# An antibody Fv against a WGR domain, mutation by mutation

The target is a WGR domain-containing protein from Pseudomonadota. Its binding site spans strands, a helical stretch and nearby loops, where arginines mix with aromatic and aliphatic side chains.

Target sequence: MVARARWETVQRWYEAELVRDLLGDWVLMRRWGSKTSRQHGELSHLVAGEAEGRQFIERINLVRLRRKPAYWRVY

Starting Fv: VH: QVQLVQSGAEVKKPGASVKVSCKASGYTSDDDEINWVRQAPGQGLEWMGDISPGSGDTQYDKKFQGRVTMTRDTSISTAYMELSRLRSDDTAVYYCARDGGGDDGTEGLGVWGQGTTVTVSS VL: DIQMTQSPSFLSASVGDRVTITCRASQGIFFSLAWYQQKPEKAPKRLIYAANYLDSGVPSRFSGSGSGTEFTLTISSLQPEDFATYYCQQDLDLPYTFGQGTKLEIK

Co-folded model of the target and the binder:
């Protein structure tokens, strides 16, 4: 795990995590869910390197802040 | 498991308004935005805006700002899109759509209503 | 606004062919790209989300690839039910925008 970010609302959470896998590939993982139910999901993406992964995390930050209700960044 | 069912076809005169409904059946979440997308005959898809079911907050494409109003009634799991001052080039099929994953999953439009044809003619 | 440009606009192919459709974004959108299939008088159906994830129930002959500004939808062996119009869509920034569409017809 190289980088991690988390966003929340009162009822929801969203996480992004940049890792280097066992094959040496850079992977950006996204997970999300409800704080009040078992509903959740996840995705992963191969990224070209650490820089692209971190740029995508910062873009996700802007997307989360535009949500209604807006997420706030926890870390 | 979530389905979106829209109101029936409408025929309107220029200058009138139309209000299309989109009822969610099965499971719904307060945080799944309802998006509105239209398609003129023989044309592509055009995003108009969305409404948050939880807060009622809206976001509109600037092209429709001032003519579109999106609302919802949580007690009946129904979203509405009203387009005013209709012109002939507003003739289109109007779709509602949402994320197919329930909560805040993917950002795409995984569940679509069947569409509502609105014809604007004099 | 992020402009999405598909190519080709029209494609004629035979059952069994491998078909490739390209979508280009006017600026980087990372993996925020979906593909839709639309048949006449039907709502669009999502095939691919997040650039390369197949939606539930979508046949494995469909695949997506790409990131950043250039994306590809591939149908590995065309079937009769695949003749439709295909759209790409970015979902990174508002307004969400679609490509102009690619109409895939039987040769």
């Amino acid at each position: 795990m190289v980088a991690r970010a988390r966003w929340e609302t009162v009822q929801r959470w969203y996480e992004a995590e940049l890792v280097r896998d066992l094959l040496g590939d850079w992977v950006l993982m996204r997970r999300w869910g409800s704080k009040t139910s078992r509903q959740h999901g996840e995705l992963s993406h191969l990224v070209a390197g650490e820089a692209e992964g971190r740029q995508f995390i910062e873009r996700i930050n802007l997307v989360r802040l535009r949500r209604k209700p807006a997420y706030w960044r926890v870390y | 498991q979530v389905q979106l069912v829209q109101s029936g076809a409408e025929v309107k005169k220029p200058g009138a308004s139309v209000k299309v409904s989109c009822k969610a059946s099965g499971y719904t979440s307060d945080d799944d935005e309802i998006n509105w997308v239209r398609q003129a005959p023989g044309q592509g898809l055009e995003w108009m805006g969305d409404i948050s079911p939880g807060s009622g907050d809206t976001q509109y494409d600037k092209k429709f700002q001032g003519r579109v109003t999106m609302t919802r009634d949580t007690s009946i799991s129904t979203a509405y899109m009203e387009l005013s001052r209709l012109r002939s080039d507003d003739t289109a099929v109007y779709y509602c759509a949402r994320d197919g994953g329930g909560d805040d999953g993917t950002e795409g439009l995984g569940v679509w209503g069947q569409g509502t044809t609105v014809t604007v003619s004099s | 606004d992020i402009q999405m440009t598909q190519s080709p606009s029209f494609l004629s192919a035979s059952v069994g062919d491998r078909v490739t459709i390209t979508c280009r974004a006017s600026q980087g959108i990372f993996f925020s790209l979906a593909w839709y299939q639309q048949k006449p008088e039907k709502a669009p159906k999502r095939l691919i989300y997040a650039a390369n994830y197949l939606d539930s129930g979508v046949p494995s002959r469909f695949s997506g690839s790409g990131s950043g500004t250039e994306f590809t939808l591939t149908i590995s062996s065309l079937q009769p039910e695949d003749f439709a119009t295909y759209y790409c869509q970015q979902d990174l920034d508002l307004p969400y925008t679609f490509g102009q569409g690619t109409k895939l017809e039987i040769k």

All structures and outcomes here come from model predictions, not experiments. Binder residues carry a VH or VL label, and unlabelled residues belong to the target. Numbering is sequential along each chain rather than following an antibody scheme. Each variant is built from, and compared with, the best design so far, called the template.

## CDR-H1 and the light chain loops

Q: Good or bad for binding: VH p.Asp31Tyr together with VL p.Asp93Glu?

A: Neither. Predicted binding is about the same, and the starting Fv stays the template. In CDR-H1, VH Asp31 rests against Arg12 and hydrogen-bonds to Arg67 through its backbone. Tyrosine keeps these contacts, reaches Pro69 and bonds to Thr9. In CDR-L3, VL Asp93 forms salt bridges with Arg59 and Arg66, whereas glutamate pairs only with Arg59. Elsewhere, VH Asp103 picks up Trp32. The gains and the loss may cancel.

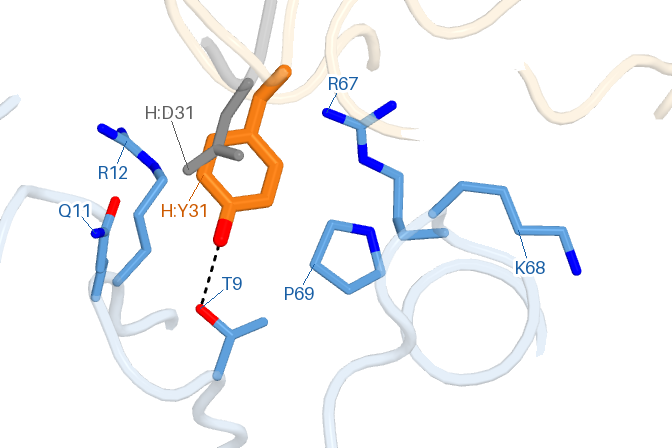
VH p.Asp31Tyr, with the old side chain in gray, the new one in orange, and target residues including Thr9, Arg12, Arg67 and Pro69 in blue. Here and below, any dashes link polar atoms that lie close in one sampled model; the text counts only contacts that most of the models share.

Q: Is the VL p.Tyr53Val variant likely to gain or lose affinity for the target?

A: It is predicted to lose affinity. VL Tyr53, in CDR-L2, lies against Leu43 on a target strand and hydrogen-bonds to the backbone and side chain of Ser44. Valine preserves the hydrophobic contact but has no hydroxyl to offer Ser44, which probably explains the drop. The salt bridge from VH Asp103 to Arg12 also goes, although VH Asp104 takes it over.

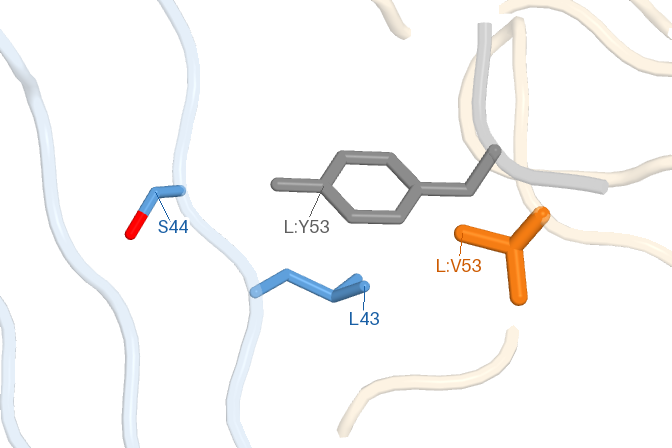
VL p.Tyr53Val beside target Leu43 and Ser44.

Q: Is the variant with VL p.Asp93Glu alone a stronger or weaker binder than the template?

A: Weaker, as modelled. Glutamate has the same charge on a longer arm, and again it holds Arg59 but releases Arg66. The backbone of neighbouring VL Leu92 loses its bond to Arg66 too. Charge alone is apparently not enough beside this helix. The result also suggests that VH Tyr31 offsets a real cost when the two mutations come together.

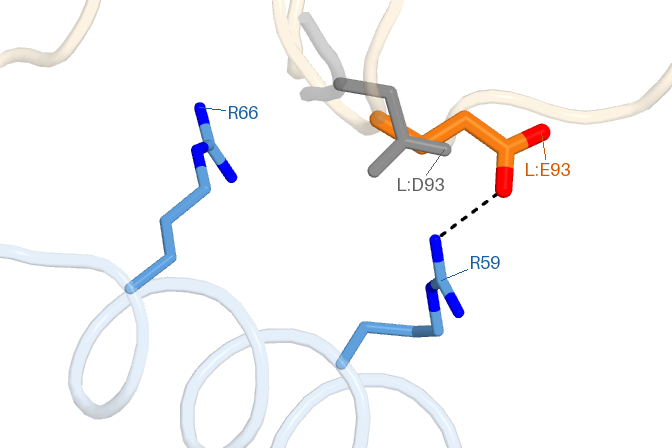
VL p.Asp93Glu with target Arg59 and Arg66.

## The CDR-H3 aspartates, with CDR-L3 and CDR-H2

Q: VH p.Asp104Glu plus VL p.Asp93Asn: good idea or bad idea for binding?

A: Bad idea; predicted binding drops. VH Asp104, in CDR-H3, only grazes the target. Glutamate reaches far enough to form salt bridges with Arg12, Arg64 and Arg67, touch Trp32 and bond to Tyr71. Meanwhile, neutral VL Asn93 trades the bridges to Arg59 and Arg66 for a hydrogen bond to Arg59, and VH Ser52 loses its bond to the Lys68 backbone. Those losses may outweigh the new contacts, but the mutations cannot be judged separately.

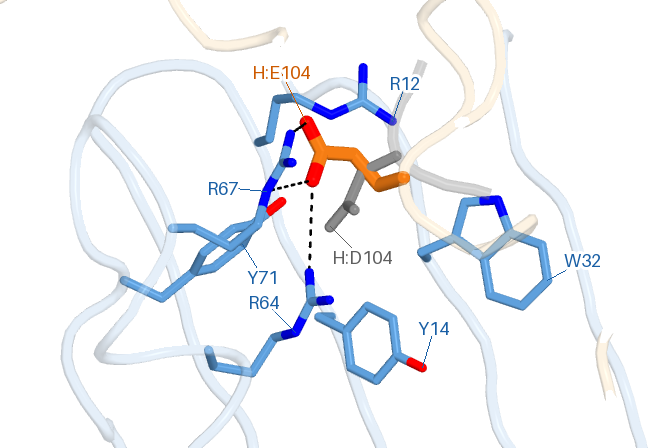
VH p.Asp104Glu among target Arg12, Trp32, Arg64, Arg67 and Tyr71.

Q: Does the variant combining VH p.Ser52Tyr and VH p.Asp103Tyr outperform the template at binding?

A: Yes, it is predicted to, and both mutations enter the template. In CDR-H2, VH Tyr52 still leans on Lys68 but gives up serine's hydrogen bond to that residue's backbone. In CDR-H3, VH Tyr103 abandons aspartate's salt bridge with Arg12, stays against Gln39 and settles onto Trp32, bonding to it through its own backbone. An aromatic ring is a plausible partner for tryptophan, though this pair cannot show which mutation helps.

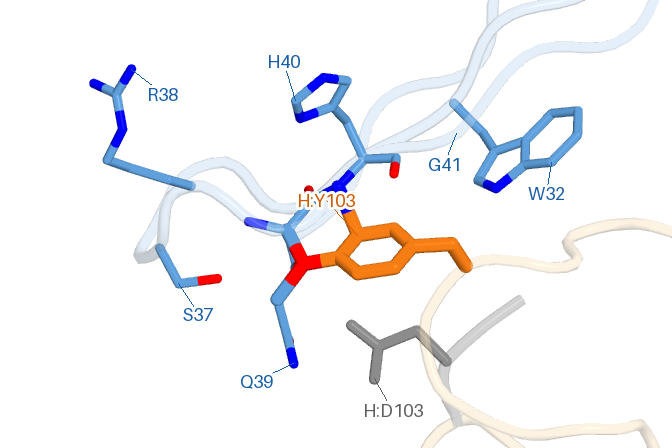
VH p.Asp103Tyr near target Trp32, Ser37 and Gln39, with the old binder laid onto the new pose.

## CDR-L1 and the target helix

Q: Good or bad for binding: VL p.Phe30Ile?

A: Bad, with a large predicted loss. The ring of VL Phe30 spreads across Glu52, Gln55, Phe56 and Arg59 on the helix. Isoleucine reaches only Phe56 and Arg59, and the Fv shifts on the target. VL Phe31 and VL Leu92 swap some partners, and VH Asp31 loses its backbone bond to Arg67. A broad, flat ring seems to seat the binder in a way that a branched hydrophobic side chain does not.

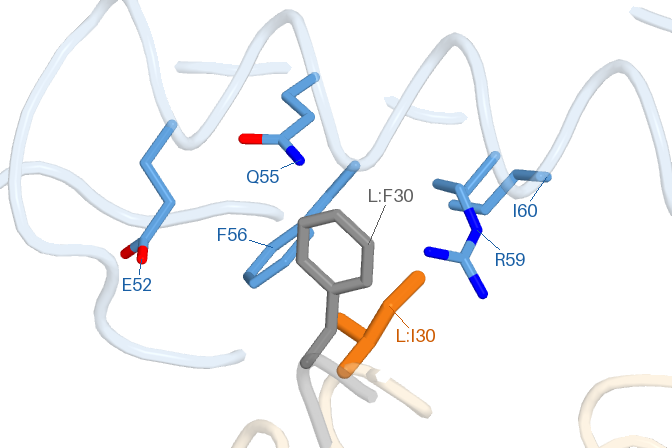
VL p.Phe30Ile facing target Glu52, Gln55, Phe56 and Arg59.

## The heavy chain around Arg12 and Lys68

Q: Is VH p.Asp31Tyr, on its own in this template, likely to gain or lose affinity?

A: It is expected to lose affinity. Tyrosine again adds contacts with Thr9 and Pro69, but the residue it replaces now does more: in this template, VH Asp31 forms a salt bridge with Arg12. With VH Asp103 gone, that charge pairing may have become more valuable. The worth of a mutation can depend on its background.

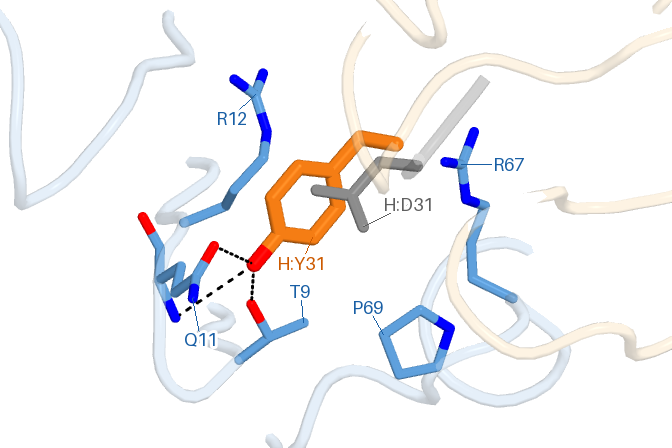
VH p.Asp31Tyr alongside target Thr9, Arg12, Arg67 and Pro69.

Q: Is the VH p.Tyr52Ala variant a stronger or weaker binder than the template?

A: Weaker, by prediction. VH Tyr52 lies against Lys68, which alanine hardly reaches. With neither a ring to cover the lysine nor a hydroxyl to bond with, alanine probably offers this loop too little. VH Gln59 moves against Lys68 and VH Asp104 pairs with Arg64, without making up the difference.

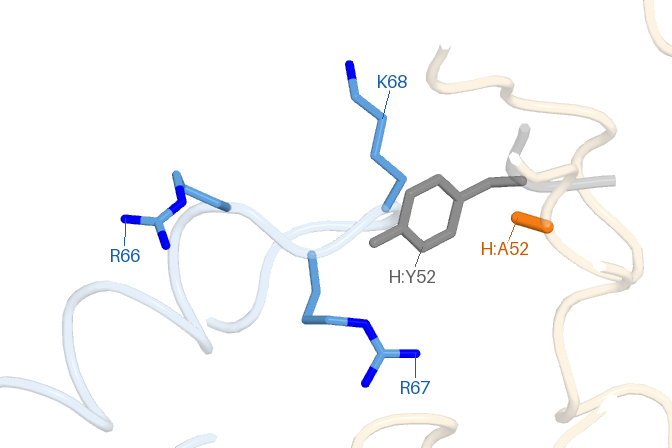
VH p.Tyr52Ala next to target Arg66, Arg67 and Lys68.

## CDR-H3 along the strands, and CDR-H2

Q: VH p.Thr106Ser: good idea or bad idea for binding?

A: Neither, really. Computed binding holds steady, and the template keeps threonine. VH Thr106 has no lasting contact with the target, and serine only brushes Trp32. Exchanging small hydroxyl side chains at the fringe appears to matter little.

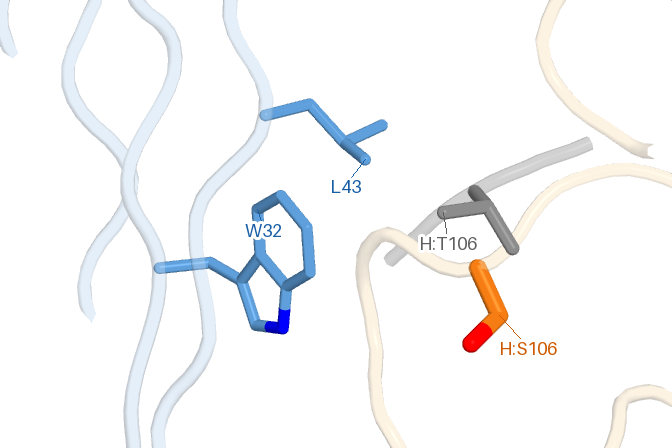
VH p.Thr106Ser with target Trp32 and Leu43.

Q: Does the VH p.Gly102Ile variant outperform the template at binding?

A: Yes, it outperforms in the model and becomes the template. VH Gly102 makes only fleeting contact with Arg12, while isoleucine supplies a side chain that nestles against Gln39. Its neighbours gain too: VH Tyr103 bonds to Ser37, and VH Asp104 engages Arg64 and Arg67. The branched residue may both fill space and steady a glycine-rich loop.

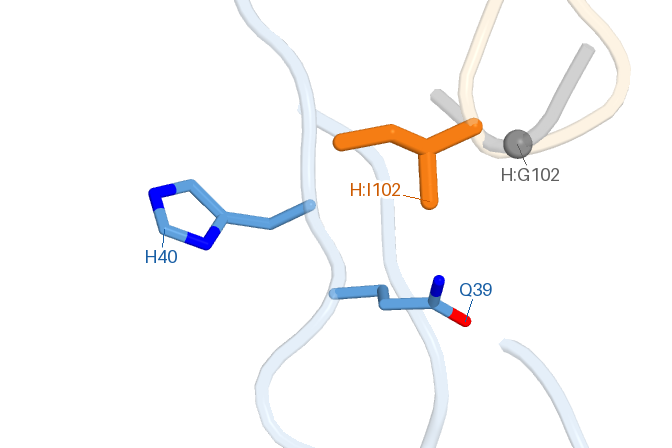
VH p.Gly102Ile beside target Gln39 and His40.

Q: Is the VH p.Tyr52Ser variant a stronger or weaker binder than the template?

A: Stronger, as predicted, so this return to the starting residue is carried forward. Tyrosine rests on Arg67 and Lys68. Serine keeps the Lys68 contact and restores the hydrogen bond to its backbone, which alanine cannot supply. VH Glu33 now closes against Arg67 and Lys68 and bonds to the same backbone, although VH Tyr103 loses Gly33, Ser34 and Ser37. A small polar residue seems to grip the loop while leaving room for VH Glu33.

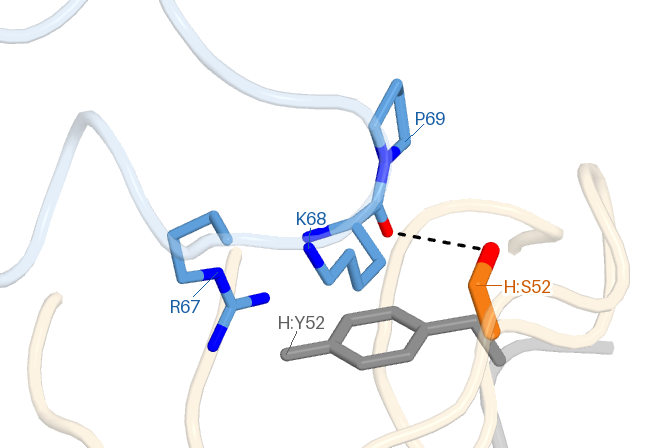
VH p.Tyr52Ser against target Arg67, Lys68 and Pro69.

## CDR-H3 and CDR-H1 among the arginines

Q: Good or bad for binding: VH p.Gly105Lys?

A: Bad; predicted binding falls sharply. The backbone of VH Gly105 hydrogen-bonds to Tyr14. Lysine touches Trp32 instead, and VH Ile102 slips away from Arg12 and Ser34, though VH Glu107 gains a salt bridge with Arg30. A long side chain may distort this part of CDR-H3, and its positive charge probably sits poorly among the target's arginines.

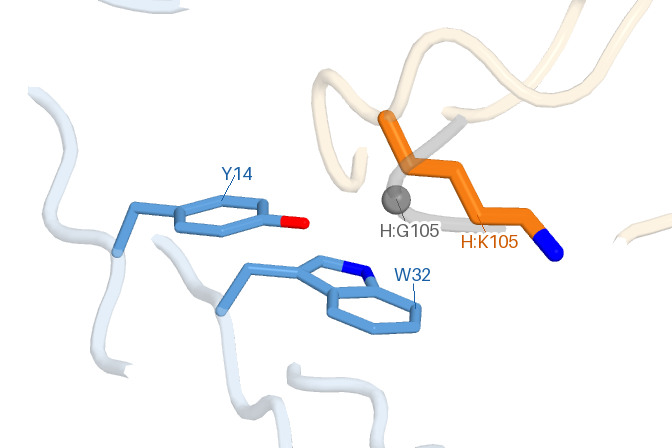
VH p.Gly105Lys near target Tyr14 and Trp32.

Q: Is the variant with VH p.Glu33Asp and VH p.Glu107Trp likely to gain or lose affinity?

A: It is predicted to lose a great deal. In CDR-H3, VH Glu107 touches Val63 and forms salt bridges with Arg64 and Arg67. Bulky, neutral tryptophan gives these up and lies against Arg30. In CDR-H1, the shorter VH Asp33 pairs with Arg67 but no longer holds Lys68. The Fv changes position, and Arg12 loses VH Ser29 and VH Asp32 as partners. Either mutation, or both, could be responsible.

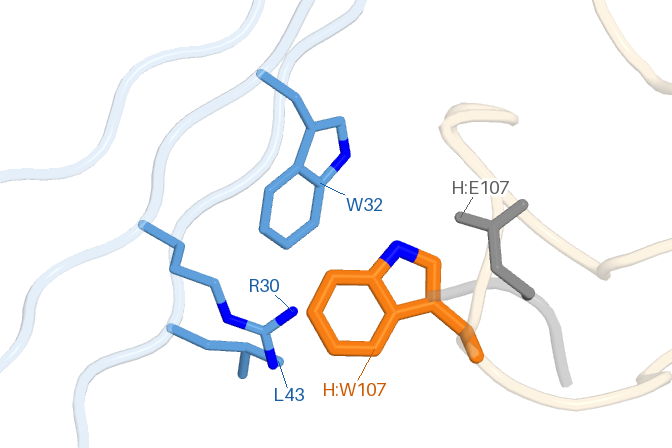
VH p.Glu107Trp with target Arg30, Trp32 and Leu43, the old binder superimposed on the new pose.

Q: Is the VH p.Glu33Val variant a stronger or weaker binder than the template?

A: Much weaker, in the prediction. VH Glu33 runs along Arg67 and Lys68 and hydrogen-bonds to the Lys68 backbone. Valine is short, uncharged and scarcely meets Lys68. Like aspartate, it misses the backbone bond, which suggests that this basic loop calls for glutamate's reach as well as its polar tip.

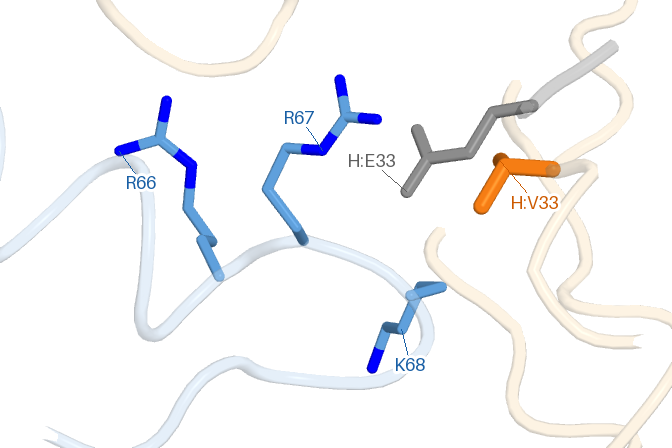
VH p.Glu33Val facing target Arg66, Arg67 and Lys68.

Q: VH p.Ile102Pro: good idea or bad idea for binding?

A: Bad idea; modelled binding drops steeply. In this template, VH Ile102 fits among Arg12, Gly33, Ser34 and Gln39, and its backbone bonds to Trp32. Proline only skims Arg12 and Gln39, and the bond from VH Gly105 to Tyr14 disappears as well. Proline lacks a backbone NH and restricts the chain's geometry, so it probably keeps the loop from lying along the strands.

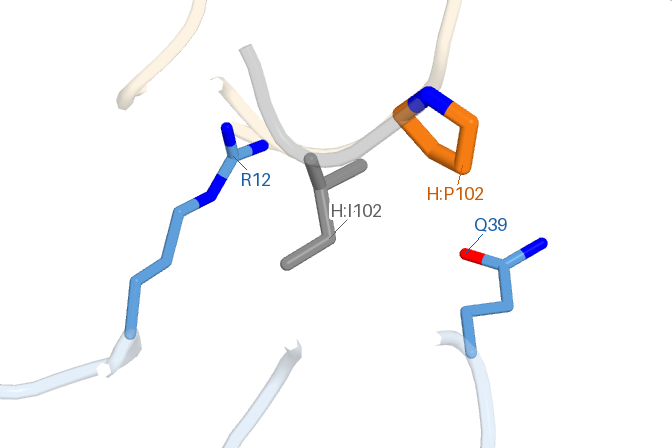
VH p.Ile102Pro near target Arg12 and Gln39, with the old binder overlaid on the new pose.

## The whole interface

The best design carries VH p.Gly102Ile and VH p.Asp103Tyr, with VH Ser52 restored, and is predicted to bind far better than the starting Fv.

Its sequence: VH: QVQLVQSGAEVKKPGASVKVSCKASGYTSDDDEINWVRQAPGQGLEWMGDISPGSGDTQYDKKFQGRVTMTRDTSISTAYMELSRLRSDDTAVYYCARDGGIYDGTEGLGVWGQGTTVTVSS VL: DIQMTQSPSFLSASVGDRVTITCRASQGIFFSLAWYQQKPEKAPKRLIYAANYLDSGVPSRFSGSGSGTEFTLTISSLQPEDFATYYCQQDLDLPYTFGQGTKLEIK

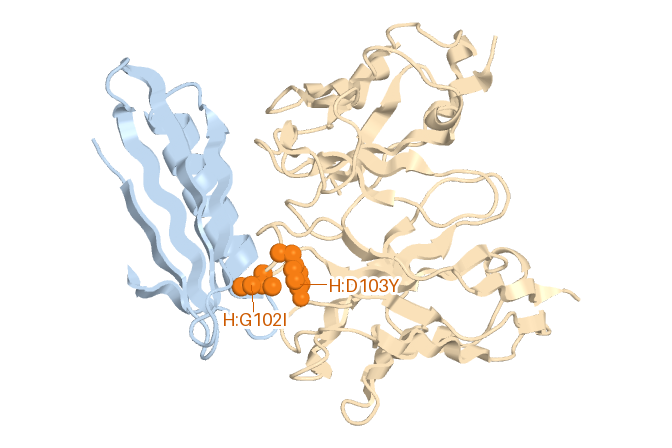
The final complex, with the target in pale blue, the binder in pale orange and side chains that differ from the start as orange spheres.

Along the target's strands, the predictions favor a CDR-H3 with hydrophobic VH Ile102 and compact VH Gly105, whose backbones bond to Trp32 and Tyr14. VH Tyr103 accompanies them, but it is never tested alone and is not among the final design's main contacts, so its role remains unexplained.

Around Arg64, Arg67 and Lys68, they favor long acidic side chains, VH Glu33 and probably VH Glu107, with the small hydroxyl of VH Ser52 alongside. Near Arg12, they prefer VH Asp31 to tyrosine once VH Asp103 is gone. On the light chain, they favor aromatic VL Phe30 on the helix, hydrogen-bonding VL Tyr53 at Ser44, and short, acidic VL Asp93 by Arg59.

The predictions argue against proline at VH 102, lysine at VH 105, shortening VH Glu33, and replacing VL Phe30 or VL Tyr53 with aliphatic residues. Even on this basic surface, they reward an acid whose length fits its position over negative charge alone.